The target was an HPt domain-containing protein from Pseudomonadota, and the chain shown may be one domain of it. HPt domains are known for relaying phosphoryl groups in bacterial signaling.

Target sequence: MAEANPIVDWTVFQQTRAELGPGFVRILGYFQEDGEKSVAKIEDAMRRKDAAALVIPAHTLKSEARQFGAEPLGELAEEIEFVARRSIESRLFPDQLLPAVAKLRSLYQTTMELFEKEANPLAQRRPSGNRDASNQDFGRI

The binder was a minibinder of 75 residues, and the starting design was the first baseline.

Starting design: SEEERERLRAQLARLFQMLDFFLRQKMEFRRLREMFRAAGDRELEREAERVMRKYGAMIEVVEARIQEVLRRLQQ

This is the structural model for those sequences.
Amino acid sequence: MAEANPIVDWTVFQQTRAELGPGFVRILGYFQEDGEKSVAKIEDAMRRKDAAALVIPAHTLKSEARQFGAEPLGELAEEIEFVARRSIESRLFPDQLLPAVAKLRSLYQTTMELFEKEANPLAQRRPSGNRDASNQDFGRI
Amino acid sequence: SEEERERLRAQLARLFQMLDFFLRQKMEFRRLREMFRAAGDRELEREAERVMRKYGAMIEVVEARIQEVLRRLQQ
Repeated sequence: MAEANPIVDWTVFQQTRAELGPGFVRILGYFQEDGEKSVAKIEDAMRRKDAAALVIPAHTLKSEARQFGAEPLGELAEEIEFVARRSIESRLFPDQLLPAVAKLRSLYQTTMELFEKEANPLAQRRPSGNRDASNQDFGRI
Repeated sequence: SEEERERLRAQLARLFQMLDFFLRQKMEFRRLREMFRAAGDRELEREAERVMRKYGAMIEVVEARIQEVLRRLQQ
């Protein structure tokens, strides 16, 4: 294997940031706020053996993770969604998803920590003052 | 400058691709809403509707960005 997928493809992340401009923080915020709820809903649906309840949160995670370049999280969510939809059709709850769901929380948390670190670089700049956050134009790269 | 205009055109193309993606996601959640409505599952129907509203708000952000880029191209 040449390489593992990076947790975040920063080229995709930065392109999304540049495209959305001032709106980027709002859209990322939707993902951060709802992503925790989606993971919790998936965990709850697994405990209650409710395959139908997996579909919406898994689809949401898949789509938003990929928007920000988080391909490993998106792939995991895609697997969960795919198996959930087949389980609804077969009416057999997919215990085979237990390993995927067990990995989901950790991968999600790592992904969000990386996003928060990257999205708030000015909040990481101590102690140069918070006033610089609005006036910075590094213009590098 | 001409270089800046080419950059803005490329950005506009990517924004339209993002808009198309968000619209397709909203459509998928509409299908999920209808599926759960037909099944009588009011809780999951409402959850699909909530996500549809979120994509609606995200579409508005992208549309505003498209208008800003178009405005710059007209200068």

Everything here, structures and outcomes alike, was computed, and nothing was measured in a laboratory.

Two binder helices lay across a mostly helical face of the target. Helix 1 of the binder ran its nonpolar side chains along the target: Leu15 and Met18 near target Glu19, Phe21 and Phe22 near target Ser63 and Gln67, and Phe29, Leu32 and Phe36 near target Ala52, Val55, Ile56, His59 and Thr60. Helix 2 added Leu44 against target Ala52 and Ala53, and Ala57, Met58 and Val61 around target Gly23, Arg26, Ile27 and Tyr30. Charged and polar side chains framed these contacts. Binder Arg14 paired with target Glu19, Glu28 with target Arg85, Glu47 with target Lys41, Arg50 with target Asp34, and Lys54 with target Asp34 and Glu64. Binder Gln11 and Arg65 hydrogen-bonded to the target's backbone near Ala18, and Gln25 to target His59 and Ser63.

The first candidate combined two helix 2 replacements, K54F and M58L. It ranked far lower than the baseline, which stayed as it was. Lys54 had bridged target Asp34 and Glu64 while lying along target Tyr30. Phe54 kept Tyr30 and reached target Phe31, but an uncharged ring could not pair with the acids, which probably contributed to the loss. Leu58 kept target Ile27 and lost Tyr30. The two effects could not be separated.

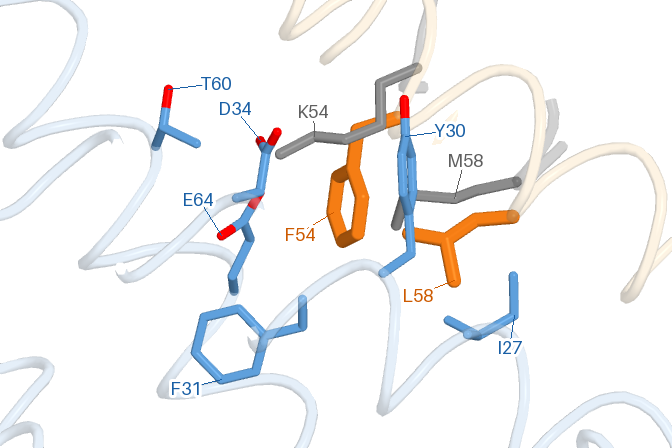
K54F and M58L with target Ile27, Tyr30, Phe31, Asp34, Thr60 and Glu64; the old side chains are gray, the new ones orange and the target's residues blue. Each close-up shows one of several predicted models, with close polar atoms joined by dashes; the description keeps to bonds found in a majority of the models.

The next candidate carried one replacement, L44F, near the start of helix 2. Predicted affinity decreased sharply, and the baseline was kept. Leu44 had rested against target Ala52 and Ala53, two small side chains. The model did not place the Phe44 version with confidence, so its contacts could not be read. A plausible inference is that the larger ring fitted poorly where leucine had fitted.

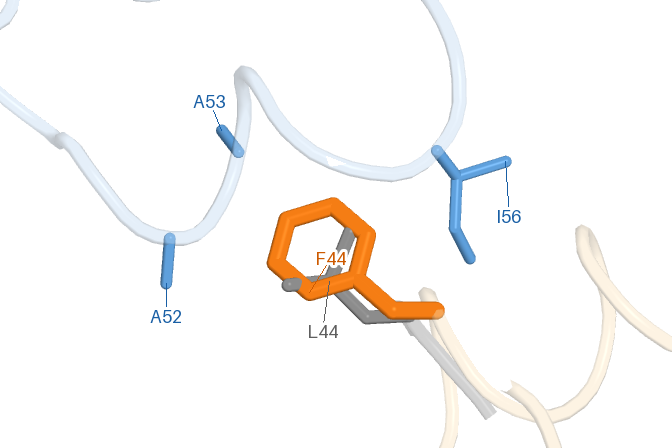
L44F beside target Ala52, Ala53 and Ile56.

R50M and V62A came together in the following candidate, both on helix 2. It ranked lower, and the baseline did not change. Arg50 had formed a salt bridge with target Asp34, although it also sat close to target Lys41, a like charge. Met50 had no lasting contact with the target. Val62 had made only marginal contact with target Leu20, and Ala62 made none. Loss of the charge pair may have mattered, but the pair of edits left that unproven.

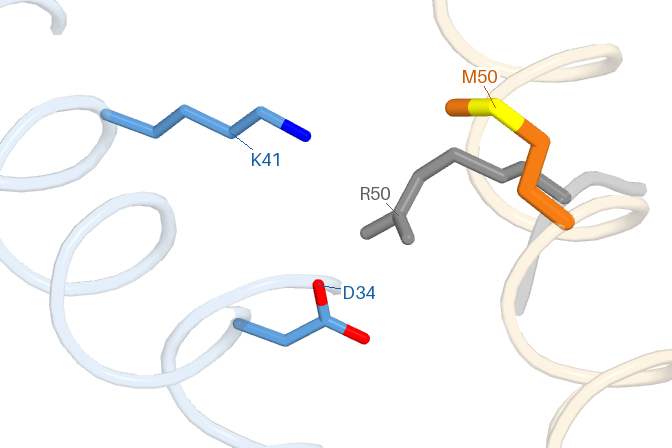
R50M near target Asp34 and Lys41.

Tryptophan was then placed at two helix 2 positions, R50W and R65W. Predicted affinity decreased, and the baseline stood. Trp50 only grazed target Asp34 and Lys37 in place of the old salt bridge. Arg65 had hydrogen-bonded to the backbone of target Ala18 and Glu19; Trp65 kept the bond at Glu19 and spread over target Leu20, Gly21 and Pro22. The added surface at 65 evidently did not compensate for what the pair lost, perhaps because both replacements removed a positive charge near target acids.

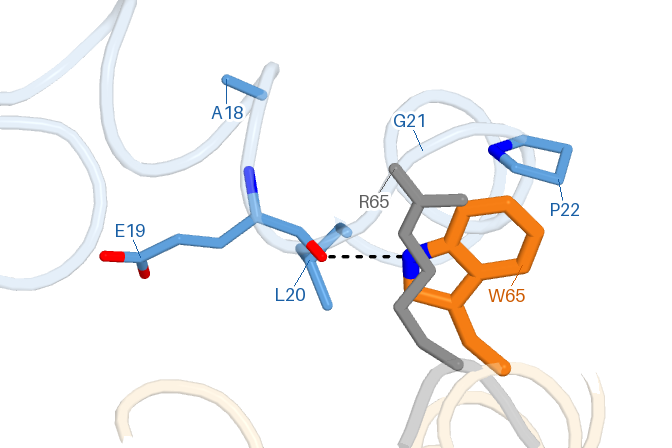
R65W with target Ala18, Glu19, Leu20, Gly21 and Pro22.

The next candidate changed two charged residues of helix 1, R14A and E28M. It fell far below the baseline, which was retained. Arg14 had touched target Gln15 and paired with target Glu19; Ala14 kept only a contact with Glu19. Glu28 had lain against target His59 and bridged target Arg85, with target Glu81 nearby as a like charge. Met28 still covered His59 but could not pair with Arg85. Contacts by binder Gln25, Phe29 and Leu32 also thinned. Lost charge pairing was a likely factor, though this candidate could not say at which position.

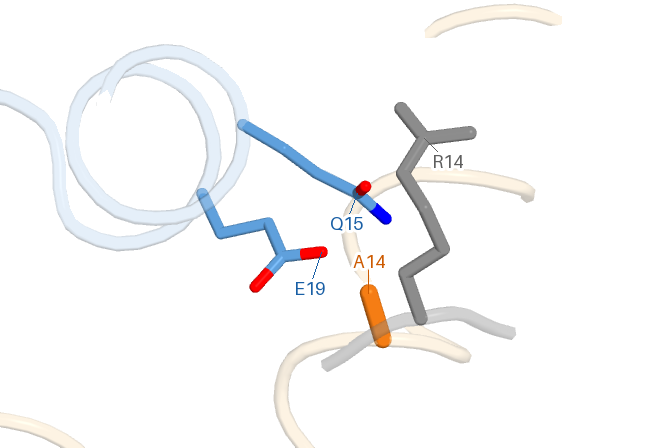
R14A with target Gln15 and Glu19.

R14Q was tested alone. It ranked level with the baseline, which was not replaced. Gln14 stayed against target Glu19 but gave up the salt bridge and the contact with target Gln15. The salt bridge therefore seemed to add little to the prediction, possibly because a polar side chain sufficed here.

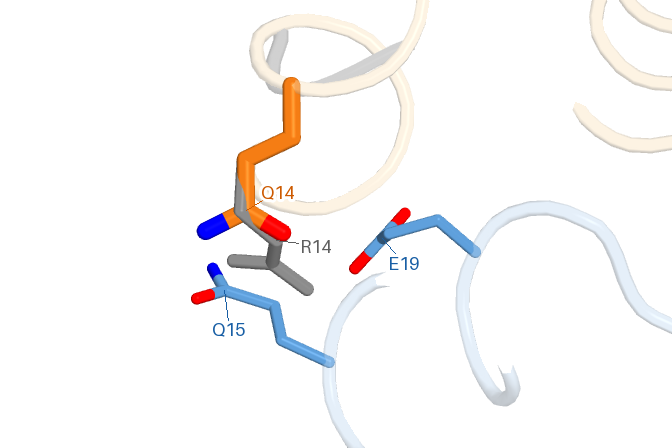
R14Q with target Gln15 and Glu19.

Another candidate joined L15H on helix 1 to V61K on helix 2. Predicted affinity decreased greatly, and the baseline remained. Leu15 had lain against target Glu19, and Val61 had sat among target Gly23, Arg26 and Ile27. Neither new side chain was placed with confidence, so the new contacts were unknown. At 61, a positive charge near target Arg26 would be expected to be unfavorable, but the share of each replacement was unresolved.

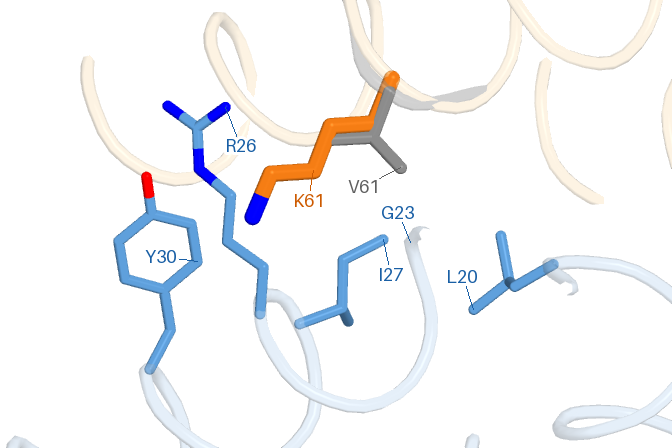
V61K, laid onto the earlier design's pose, with target Leu20, Gly23, Arg26, Ile27 and Tyr30.

M18F and L44V followed as a pair. The candidate ranked far lower, leaving the baseline in place. Phe18 actually touched more of the target than Met18 had, adding target Thr16 and Gln67 to Glu19 and Leu20. Val44 kept target Ala52 and Ala53. Elsewhere, binder Phe36 lost target Ile56, and binder Asp41 came near target Asp50, a like charge. These contacts did not fully explain so large a drop; the shorter side chain at 44 may have filled its site less well.

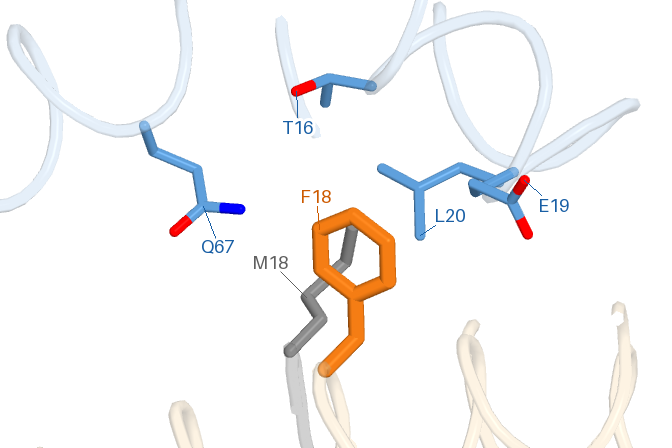
M18F with target Thr16, Glu19, Leu20 and Gln67.

E28A and M58L made up the next candidate. Its predicted affinity was much lower, and the baseline was unchanged. In the baseline, Glu28 bridged target Arg85 and touched target His59, while Met58 lay on target Ile27 and Tyr30. The model gave no reliable placement for the new version, so no contact could be credited or blamed. Alanine is too short and uncharged to replace glutamate's pairing, which was one possible reason.

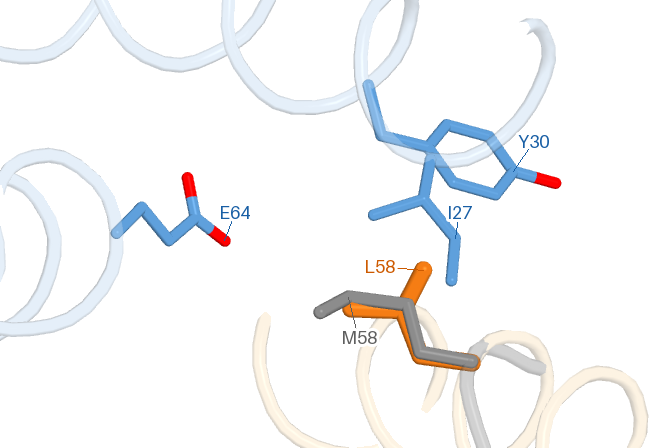
M58L with target Ile27, Tyr30 and Glu64.

L15D and F36W were both on helix 1. This candidate also ranked far below the baseline, which was carried on. Leu15 had been against target Glu19, and Phe36 against target Ala52 and Ile56. In the new model the binder sat differently on the target, and neither Asp15 nor Trp36 held a lasting contact. An acid facing target Glu19 would be expected to be repelled, but the bulkier ring at 36 could equally have contributed to the shift.

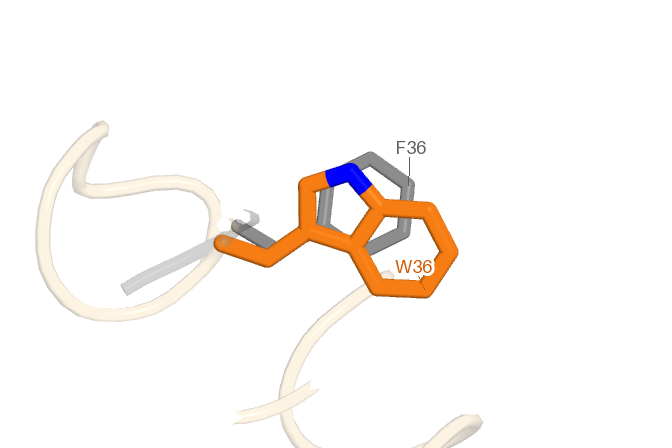
F36W, with the old binder laid onto the new pose; no target residue is close enough to be drawn.

Two methionines came next on helix 2, L44M and V61M. Predicted affinity decreased by a large margin, and the baseline was kept. Met44 held target Ala53 but lost Ala52. Met61 held target Arg26 and Ile27 but lost Gly23, and binder Ala57 lost target Tyr30. Both replacements stayed nonpolar, so polarity was not the issue; the longer, more flexible side chains may have fitted these close contacts less well.

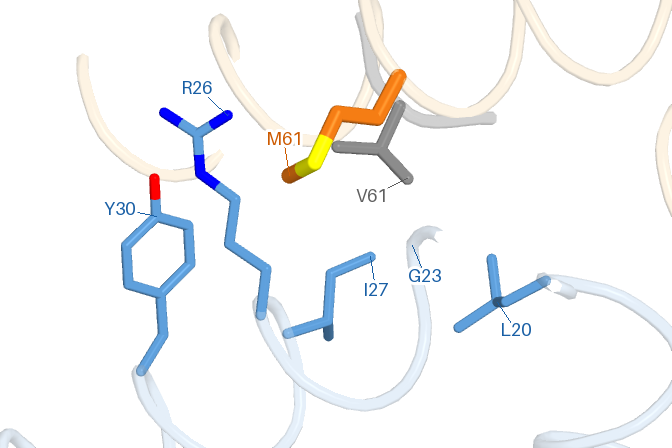
V61M with target Leu20, Gly23, Arg26, Ile27 and Tyr30.

M18I on helix 1 was paired with E47Q on helix 2. The candidate ranked about even with the baseline, which did not change. Ile18 kept target Leu20 and lost Glu19. Gln47 still lay along target Lys41 and Ile56 but, being neutral, no longer formed a salt bridge with Lys41. Binder Arg50 also lost its salt bridge with target Asp34. The prediction absorbed these losses together, although opposing effects could have been hidden within the pair.

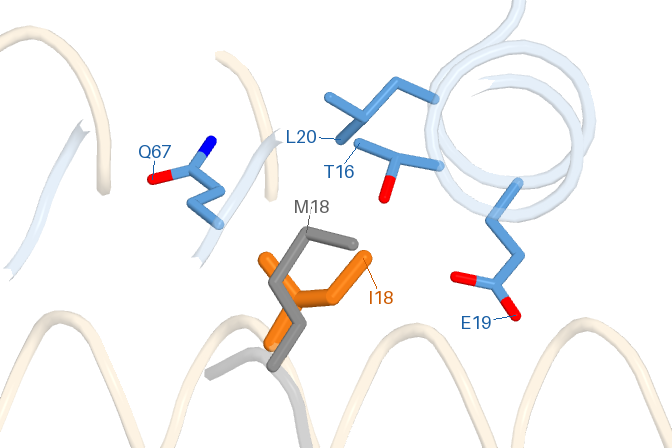
M18I with target Thr16, Glu19, Leu20 and Gln67.

K54R was a single replacement in the middle of helix 2. Predicted affinity increased, and this candidate became the new baseline. Arg54 kept the contacts with target Tyr30 and Asp34, including the salt bridge to Asp34. It exchanged the bridge to target Glu64 for one to target Glu33 and added a hydrogen bond to the backbone of Tyr30. Arginine keeps the positive charge and can form more hydrogen bonds than lysine, which probably suited this acidic patch.

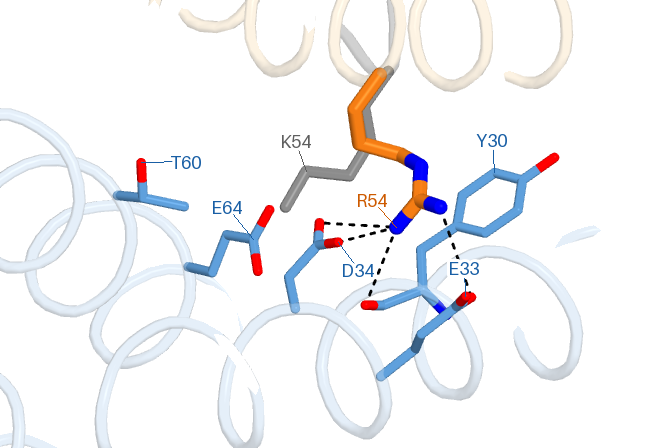
K54R with target Tyr30, Glu33, Asp34, Thr60 and Glu64.

On that new baseline, E47Q and V51M were introduced together on helix 2. The candidate ranked higher and became the baseline in turn. Gln47 kept its contacts with target Lys41 and Ile56 without the salt bridge. Val51 had only skimmed target Ile56 and Thr60, whereas Met51 settled against Thr60. The longer nonpolar side chain may have covered the target better, but no candidate tested V51M alone, so the gain belonged to the pair.

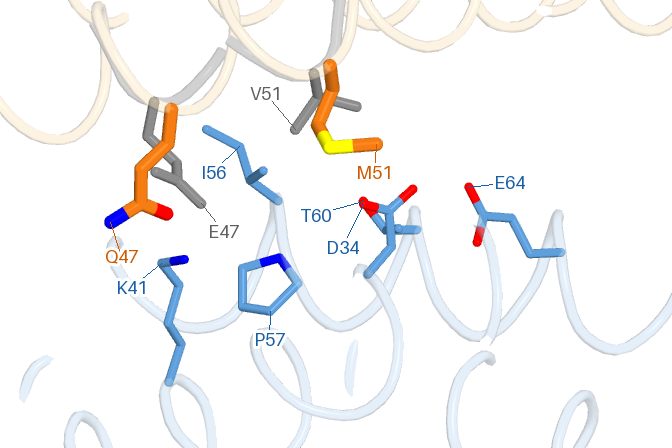
E47Q and V51M with target Asp34, Lys41, Ile56, Pro57, Thr60 and Glu64.

R14P returned to helix 1 as a single replacement. It made no clear difference to the predicted ranking, so the baseline, with K54R, E47Q and V51M, was retained. Pro14 touched target Glu19 but lost target Gln15 and the salt bridge. Proline often disturbs helices, yet no penalty appeared here, and the contacts did not show why.

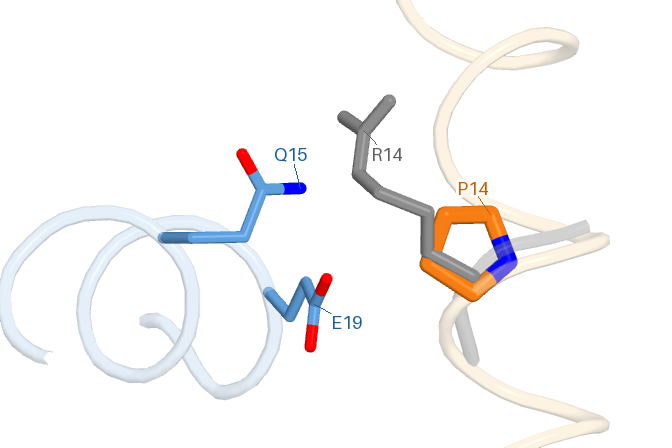
R14P with target Gln15 and Glu19.

R14N was also tested alone. Its rank was essentially unchanged, and the baseline was kept. Asn14 replaced the salt bridge with a hydrogen bond to target Glu19, while binder Met18 lost its own contact with that residue. A polar side chain thus remained compatible with target Glu19, without a predicted advantage over arginine.

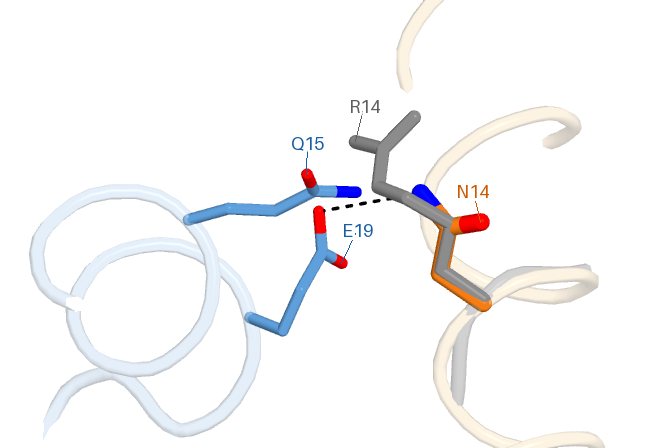
R14N with target Gln15 and Glu19.

The last candidate combined A57E and V61I on helix 2. Predicted affinity was about equal to the baseline's, and the baseline was not replaced. Glu57 stayed against target Tyr30 and added a hydrogen bond to it. Ile61 kept target Gly23 and Ile27 and touched Arg26 as well. Isoleucine is close to valine in character, which may be why it was tolerated, but the extra contacts brought no visible gain.

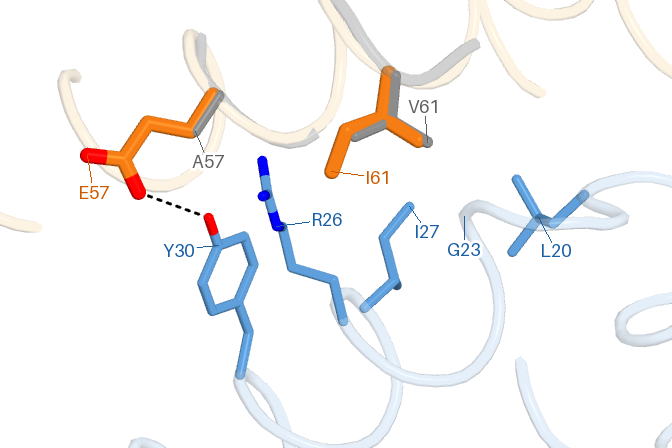
V61I and A57E with target Leu20, Gly23, Arg26, Ile27 and Tyr30.

The best design overall was therefore the baseline carrying K54R, E47Q and V51M. It ranked far higher than the starting design, and its interface was predicted with confidence.

Final design: SEEERERLRAQLARLFQMLDFFLRQKMEFRRLREMFRAAGDRELERQAERMMRRYGAMIEVVEARIQEVLRRLQQ

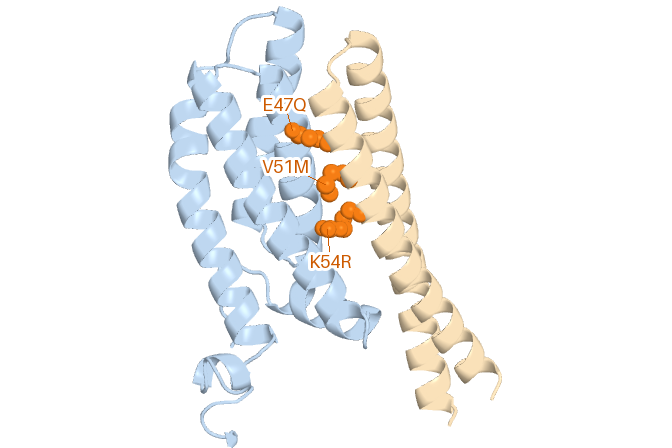
The whole final complex, with the target in pale blue, the binder in pale orange and the side chains that differ from the start as orange spheres.

What this target wanted from a binder, as far as the predictions went, was a nonpolar core with well-matched charges at its edge. The clearest single results were at binder 44 and 54. Leucine was favored at 44, against target Ala52 and Ala53: phenylalanine alone ranked far lower, and valine and methionine did so in pairs. Arginine was favored at 54, beside target Tyr30, Glu33 and Asp34, while phenylalanine there appeared only in a losing pair.

At 61, beside target Gly23 and Ile27, the predictions favored a compact branched nonpolar side chain, valine or isoleucine; lysine and methionine fared badly, but always with a partner. Leu15, Phe36 and Met58 were best kept, since every candidate changing them ranked far lower, though none was changed alone. The same caution applied to Glu28, opposite target Arg85. Arg65 was also worth keeping for its bonds to the target's backbone, with similar doubt.

Position 14 was permissive: glutamine, proline and asparagine all matched arginine near target Glu19. Glutamine was acceptable at 47 and methionine at 51 in the combination tested. Arg50 was less certain, because its replacements lost only in pairs and the final design no longer showed its salt bridge with target Asp34. The predictions advised against oversized or poorly fitting side chains at 44, against giving up positive charge at 54, and against assuming that more contacts meant stronger predicted binding.